# Shaping a minibinder for a phosphatase-like domain

How can a small helical protein grip a surface that mixes oily side chains with amides and charges? Covering hydrocarbon releases water, but a buried polar group needs a new partner. That is the problem posed by this site on the phosphatase-like domain of a Rhodobacterales beta-lactamase hydrolase-like protein.

Target: MDLRQITETYSVTPQIEPSDVATLAAMGVKTLICNRPDIENPPALQAAAIQAQADAHGIDFVFNPFQAQTLSQDHVDEQLDALTDAEGPVVGYCASGNRCTIVWALGAAGHVPVDDIIALAQSHGYPFEQLRPALEAAAARNTSTAE

Starting binder, 74 residues: SWSHLSLKERLRLFAKDFTKQMNEANPDEPIEKEFKEEEEDSEKELFEKNLEFAKTLTPDQRDFFLDNLYIMAQ

A model of the two together, with the target as the first chain:
């Protein structure tokens, strides 16, 4: 299992198996976020199978699935809410960890400098430089005061 | 930086920059295919060429590529 640390309390990983959930529980993980739509997986890896193991181990399960084409501010907001509400370490997963890092980055931009976000993603092999315009736009939205 | 570039210019550079970053992260398994584009390519043609380039990547590399392509192009 390949956890890639994003913040002090948030890590991302590629697709997990139901048996990995016991390991996450032993590590002290309190919240597990699935960012992967079920259509990408056979039934054995779909969210319900993973959630059954999370429930058995007392891990809060959050289902916030999206494809890159359908990523919206609602997904960014839901991811941030889950991270903010968590009572301990959080793990997010998708196919490669890339999308669960992107959705975090769009919510963190501005509060975390865009240069730091790109460097952090690159340290885990996620090539975010091409996303700089999107991250800068998000930073502007995230730090602008509504009224 | 990429913030000064039009979408067309970003589509022209995307696969080359992606390849560079992936090869730096994984030098033992380099992407050896070259992204080919023409000066006269339209934005639509460049997007389609990026989709064709993605087909030459491993499944994991393709997932990264397509994720970032679609997010960048929004």

Nothing here is measured: structures and outcomes alike come from computational prediction.

The binder's first helix lies against target P127 and Q130, while its third spans target A68, S96, N98, R99, I102 and L131. Each mutant is built from, and compared with, the best design up to that point, called the reference.

## Y70→R/M72→D

Binder Y70 rests on target A68 and Q69, and binder M72 on target Q130. Can charged side chains take their places?

Result: The mutant is disfavored by the calculation. R70 keeps only the Q69 contact, and D72 merely grazes target Q130 and P133. Lost packing may be responsible, though the two replacements cannot be separated.

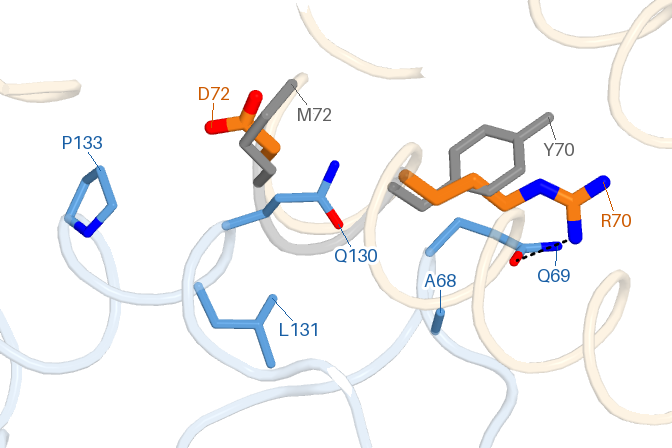
Y70→R/M72→D near target A68, Q69 and Q130, with old side chains gray, new ones orange and target residues blue. Each close-up shows one of several predicted models, with close polar atoms joined by dashes; the text follows the consensus of the predictions, so the two can differ.

## D67→Y/Y70→L

Binder D67 hydrogen-bonds to target N98 and forms a salt bridge with R99. What if it becomes aromatic while leucine replaces the Y70 ring beside target A68 and Q69?

Result: The pair comes out behind, and the binder cannot be placed reliably. Tyrosine cannot supply the salt bridge, which is one possible cause.

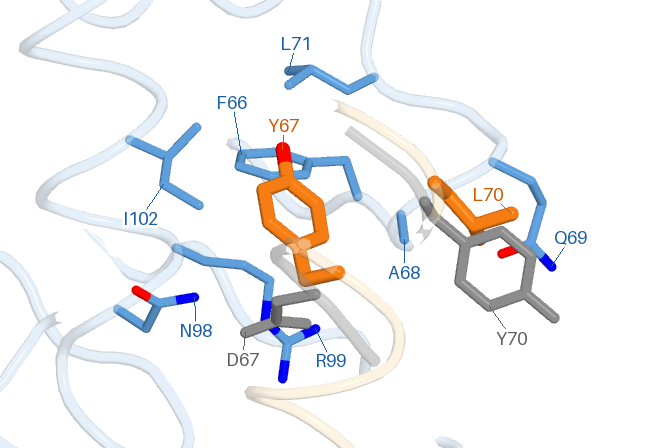
D67→Y/Y70→L with target A68, Q69, N98 and R99.

## S3→F/Q21→L

Binder S3 only brushes target R132, P133 and E136, while binder Q21 lies on target P127. What does more hydrocarbon do here?

Result: The calculation favors this mutant, making it the reference. F3 settles on P133 and L21 stays on P127. Proline rings plausibly welcome nonpolar neighbors, though either replacement could be responsible.

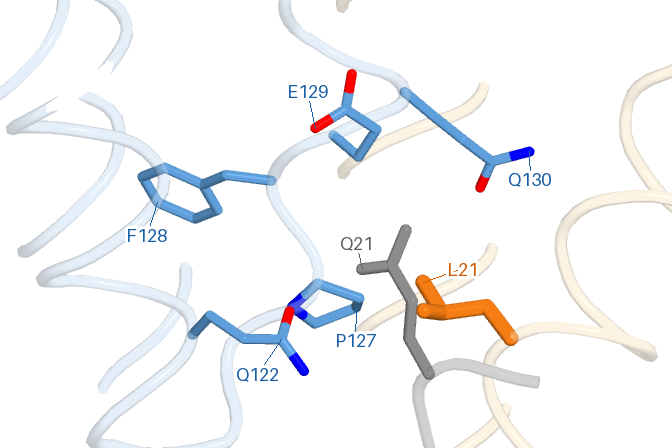
Q21→L with target Q122, P127, E129 and Q130.

## F3→Y/D67→P

Binder F3 covers target P133, and binder D67 meets target A68, N98 and R99. How do an added hydroxyl and a proline fare?

Result: They come out behind in the prediction. Y3 touches both R132 and P133 on the target. P67 still meets A68 and R99 but loses the hydrogen bond and salt bridge. That loss, or proline straining the helix, may outweigh the added contact.

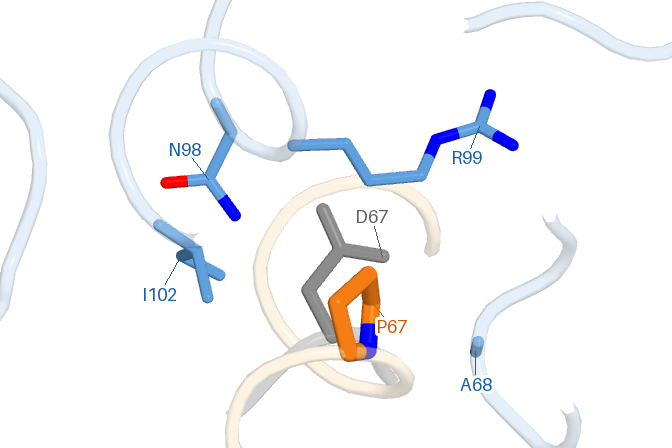
D67→P with target A68, N98, R99 and I102.

## L21→Q

Binder L21 sits on target P127. What happens if glutamine returns while F3 stays?

Result: The reversal is disfavored. Q21 touches target P127 and E129 and hydrogen-bonds to Q130 and, through its backbone, Q122. Binder F14 loses its backbone bond to Q130. This single replacement shows that leucine itself helps, perhaps because exposed hydrogen bonds gain little over bonds to water.

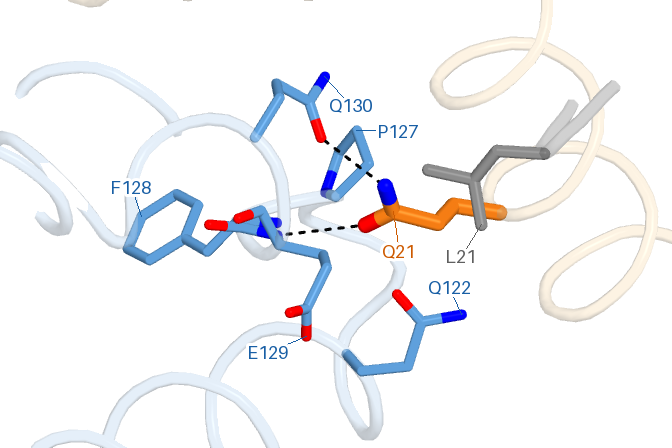
L21→Q with target Q122, P127, E129 and Q130.

## R10→Q/K44→E

Neither R10 in the binder's first helix nor K44 in its second keeps a lasting contact with the target. Can changing them matter?

Result: The mutant comes out ahead and becomes the reference. Neither new residue engages the target steadily, although binder D67 now reaches target I102. The binder is more negative overall, but the contacts do not explain the gain.

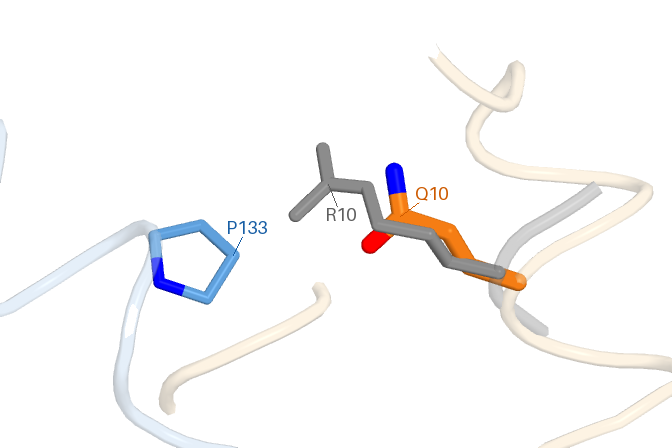
R10→Q with target P133.

## F14→W/Y70→F

Binder F14 meets target Q130 through packing and a backbone hydrogen bond, and binder Y70 lies on target A68 and Q69. Are these aromatic rings interchangeable with their relatives?

Result: The calculation strongly disfavors the pair and finds no dependable arrangement. Tryptophan's bulk or the missing hydroxyl could be at fault.

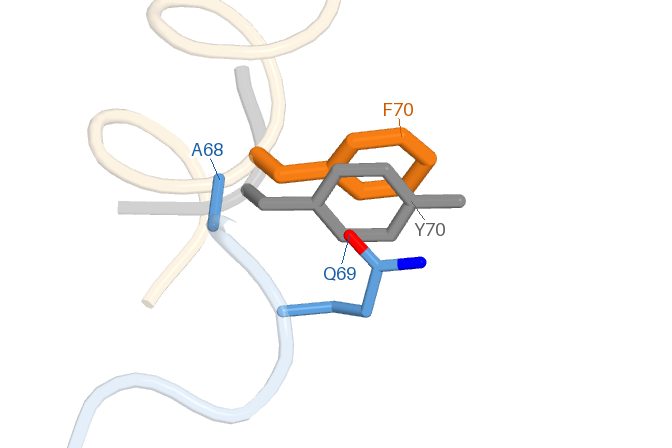
Y70→F with target A68 and Q69.

## F18→L/L21→F

Binder F18 touches target Q130, and binder L21 touches target P127 and E129. Can ring and branched chain trade places?

Result: The swap falls far behind, leaving the binder's position uncertain. The composition is unchanged, so shape and placement presumably matter as well as hydrophobicity.

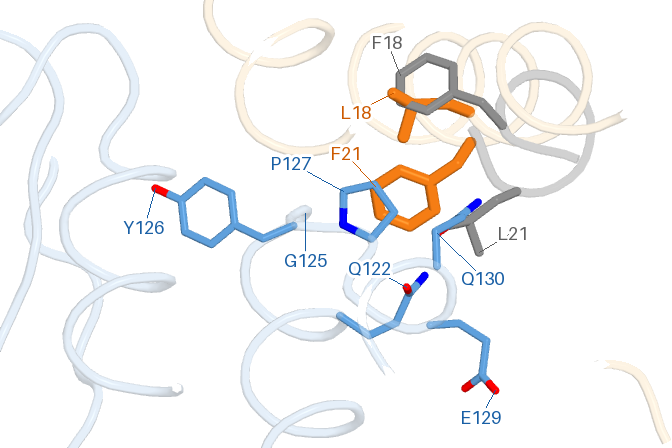
F18→L/L21→F with target Y126, P127, E129 and Q130.

## L21→Q with Q10 and E44

Binder L21 still contacts target P127 and E129. How does glutamine compare in the updated reference?

Result: It is again disfavored. Q21 hydrogen-bonds to target Q122, Q130 and the E129 backbone, while binder F14 again loses its bond to Q130. The repeat supports a preference for leucine over P127, despite glutamine's extra bonds.

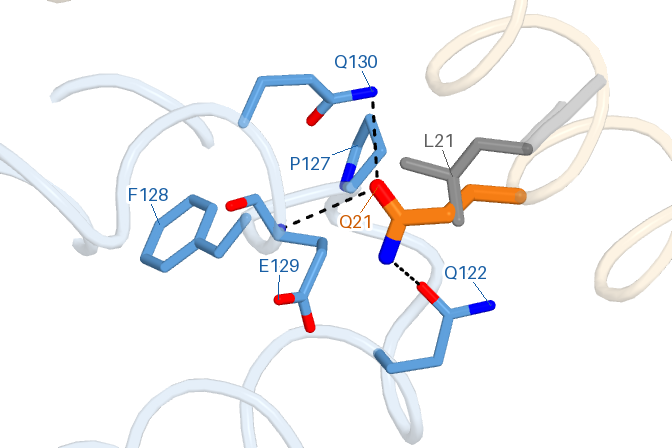
L21→Q with target Q122, P127, E129 and Q130.

## F14→Y/L21→N

What about a hydroxyl on binder F14, beside target Q130, together with a short amide replacing binder L21, over target P127 and E129?

Result: This mutant comes out far behind. Y14 still touches Q130 but lacks the backbone bond. N21 keeps P127 and gains a backbone bond to target Q122, but loses E129. An amide again seems a poor substitute for leucine, though Y14 may share the blame.

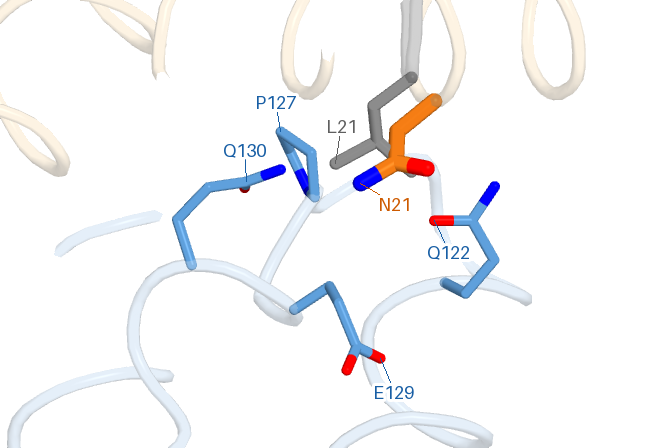
L21→N with target Q122, P127, E129 and Q130.

## F64→K

Binder F64 lies against target S96, N98, Y126 and P127. How does a flexible, positive side chain compare?

Result: It is strongly favored by the calculation and joins the reference. K64 retains S96, N98 and Y126 and adds a hydrogen bond to the target's G125 backbone. Binder D67 also regains its salt bridge with target R99. Lysine probably packs with its hydrocarbon stem while its tip satisfies a carbonyl, apparently outweighing the like charge of nearby target R4.

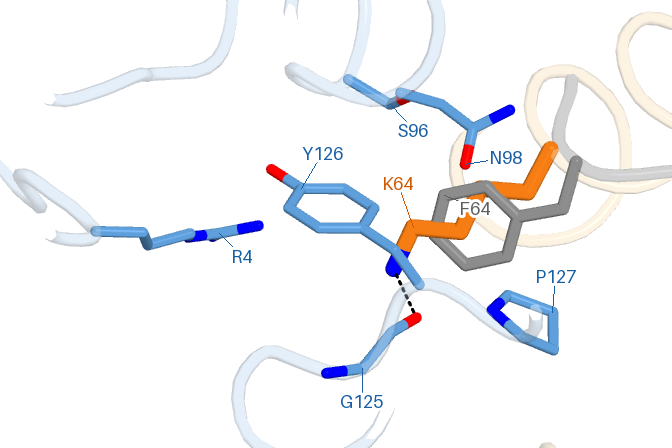
F64→K with target R4, S96, N98, G125 and Y126.

## M22→P

Binder M22, in the first helix, leans on target P127. What does proline do here?

Result: The prediction puts it far behind. P22 leaves P127 and only skims target Q122, while binder L21 loses its contacts with target Q122, E129 and Q130. Lacking a backbone NH, proline may distort the helix and displace its neighbor.

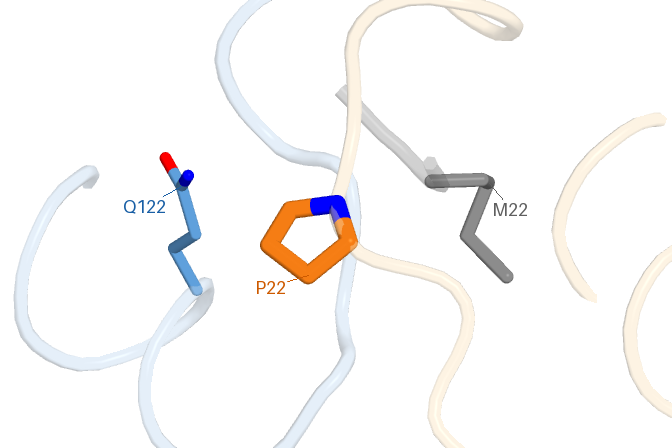
M22→P with target Q122, the old binder laid onto the new pose.

## D60→E/D67→N

Binder D60 hardly reaches target S96, whereas binder D67 engages target A68, N98 and R99. What follows from lengthening one acid and neutralizing the other?

Result: The pair is heavily disfavored, with no trustworthy placement. Asparagine resembles aspartate in shape but cannot form a salt bridge. Charge at binder position 67 therefore looks important, although it is never changed alone.

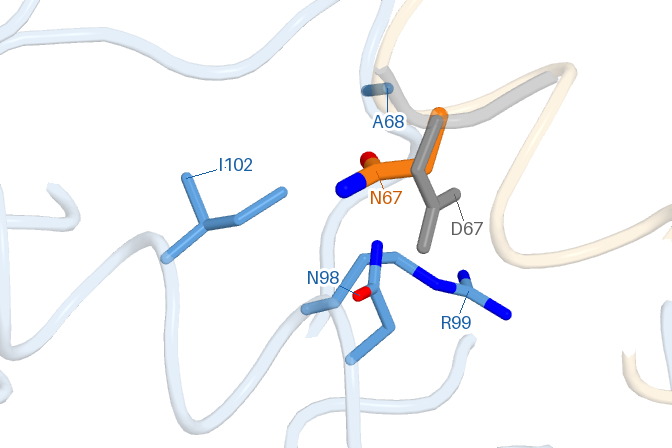
D67→N with target A68, N98, R99 and I102, the variant laid onto the earlier design's pose.

## I71→S

Binder I71 nestles among target A68, L71, I102 and L131. Will a small polar residue serve?

Result: Serine comes out far behind. It makes only glancing contact with target A68, I102, L131 and A134, probably leaving this hydrophobic pocket underfilled.

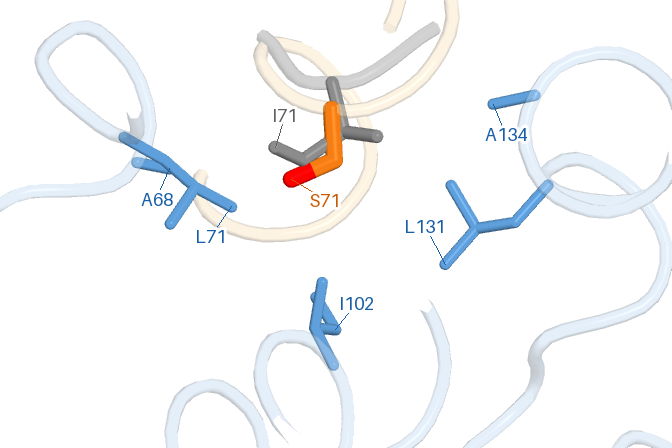
I71→S with target A68, L71, I102, L131 and A134.

## F3→L/I71→K

Binder F3 now only brushes target R132 and P133, while binder I71 occupies the pocket by target I102 and L131. Can leucine and lysine stand in?

Result: The calculation strongly disfavors them and cannot settle on a complex. Putting a charge among hydrocarbon side chains is the likelier problem, though L3 may contribute.

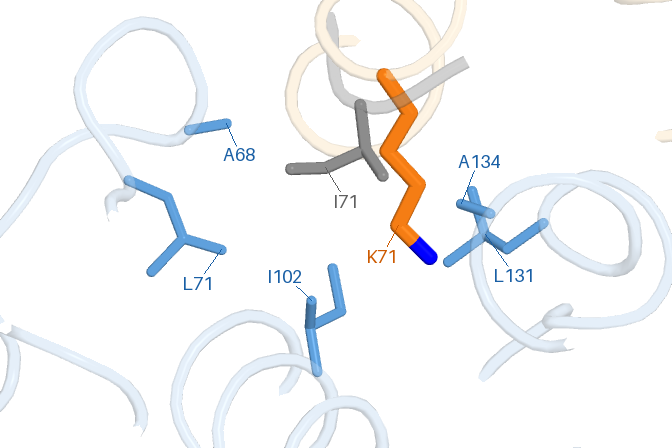
I71→K with target A68, L71, I102 and L131, the variant laid onto the earlier design's pose.

## K64→S/I71→W

Binder K64 reaches the target's G125 backbone, and binder I71 fits against target A68, L71, I102 and L131. What if the first shrinks and the second grows?

Result: The mutant lands far behind, without a credible binding arrangement. Serine is probably too short to reach G125, and tryptophan may overfill the pocket. Either could account for the outcome.

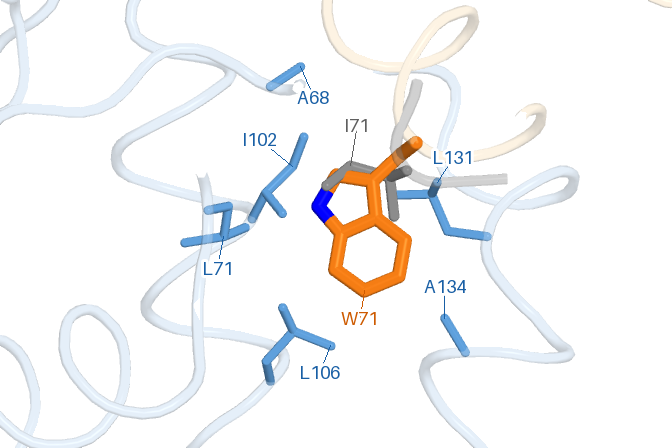
I71→W with target A68, L71, I102, L106 and L131.

## What this target wants from a binder

The best design carries S3→F/R10→Q/Q21→L/K44→E/F64→K. It comes out far ahead of the start, with a confidently predicted interface.

Final binder: SWFHLSLKEQLRLFAKDFTKLMNEANPDEPIEKEFKEEEEDSEEELFEKNLEFAKTLTPDQRDKFLDNLYIMAQ

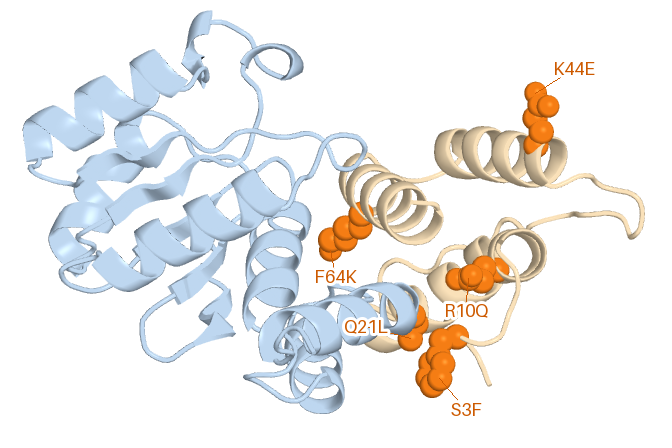
The final complex, with the target pale blue, the binder pale orange and side chains that differ from the start as orange spheres.

On the binder's third helix, the predictions favor a medium-sized hydrophobe, I71, in the pocket formed by target A68, L71, I102 and L131. They also favor a long hydrogen-bond donor, K64, reaching the target's G125 backbone. Binder D63 and D67 supply acids for target R99, and binder N68 bonds to target N98 and the P127 backbone.

On the first helix, the predictions favor nonpolar L21 and M22 over target P127. Binder F14 and F18 beside target Q130, and Y70 beside target A68 and Q69, seem worth keeping, though the evidence comes only from paired replacements.

The calculations argue against amides at binder position 21, proline at 22 and serine at 71. Less directly, they discourage charge or great bulk at 71 and removal of the acid at 67. An added hydrogen bond accompanies a large predicted gain at 64 but a loss at 21, so each polar group has to be judged by its surroundings and by what it replaces.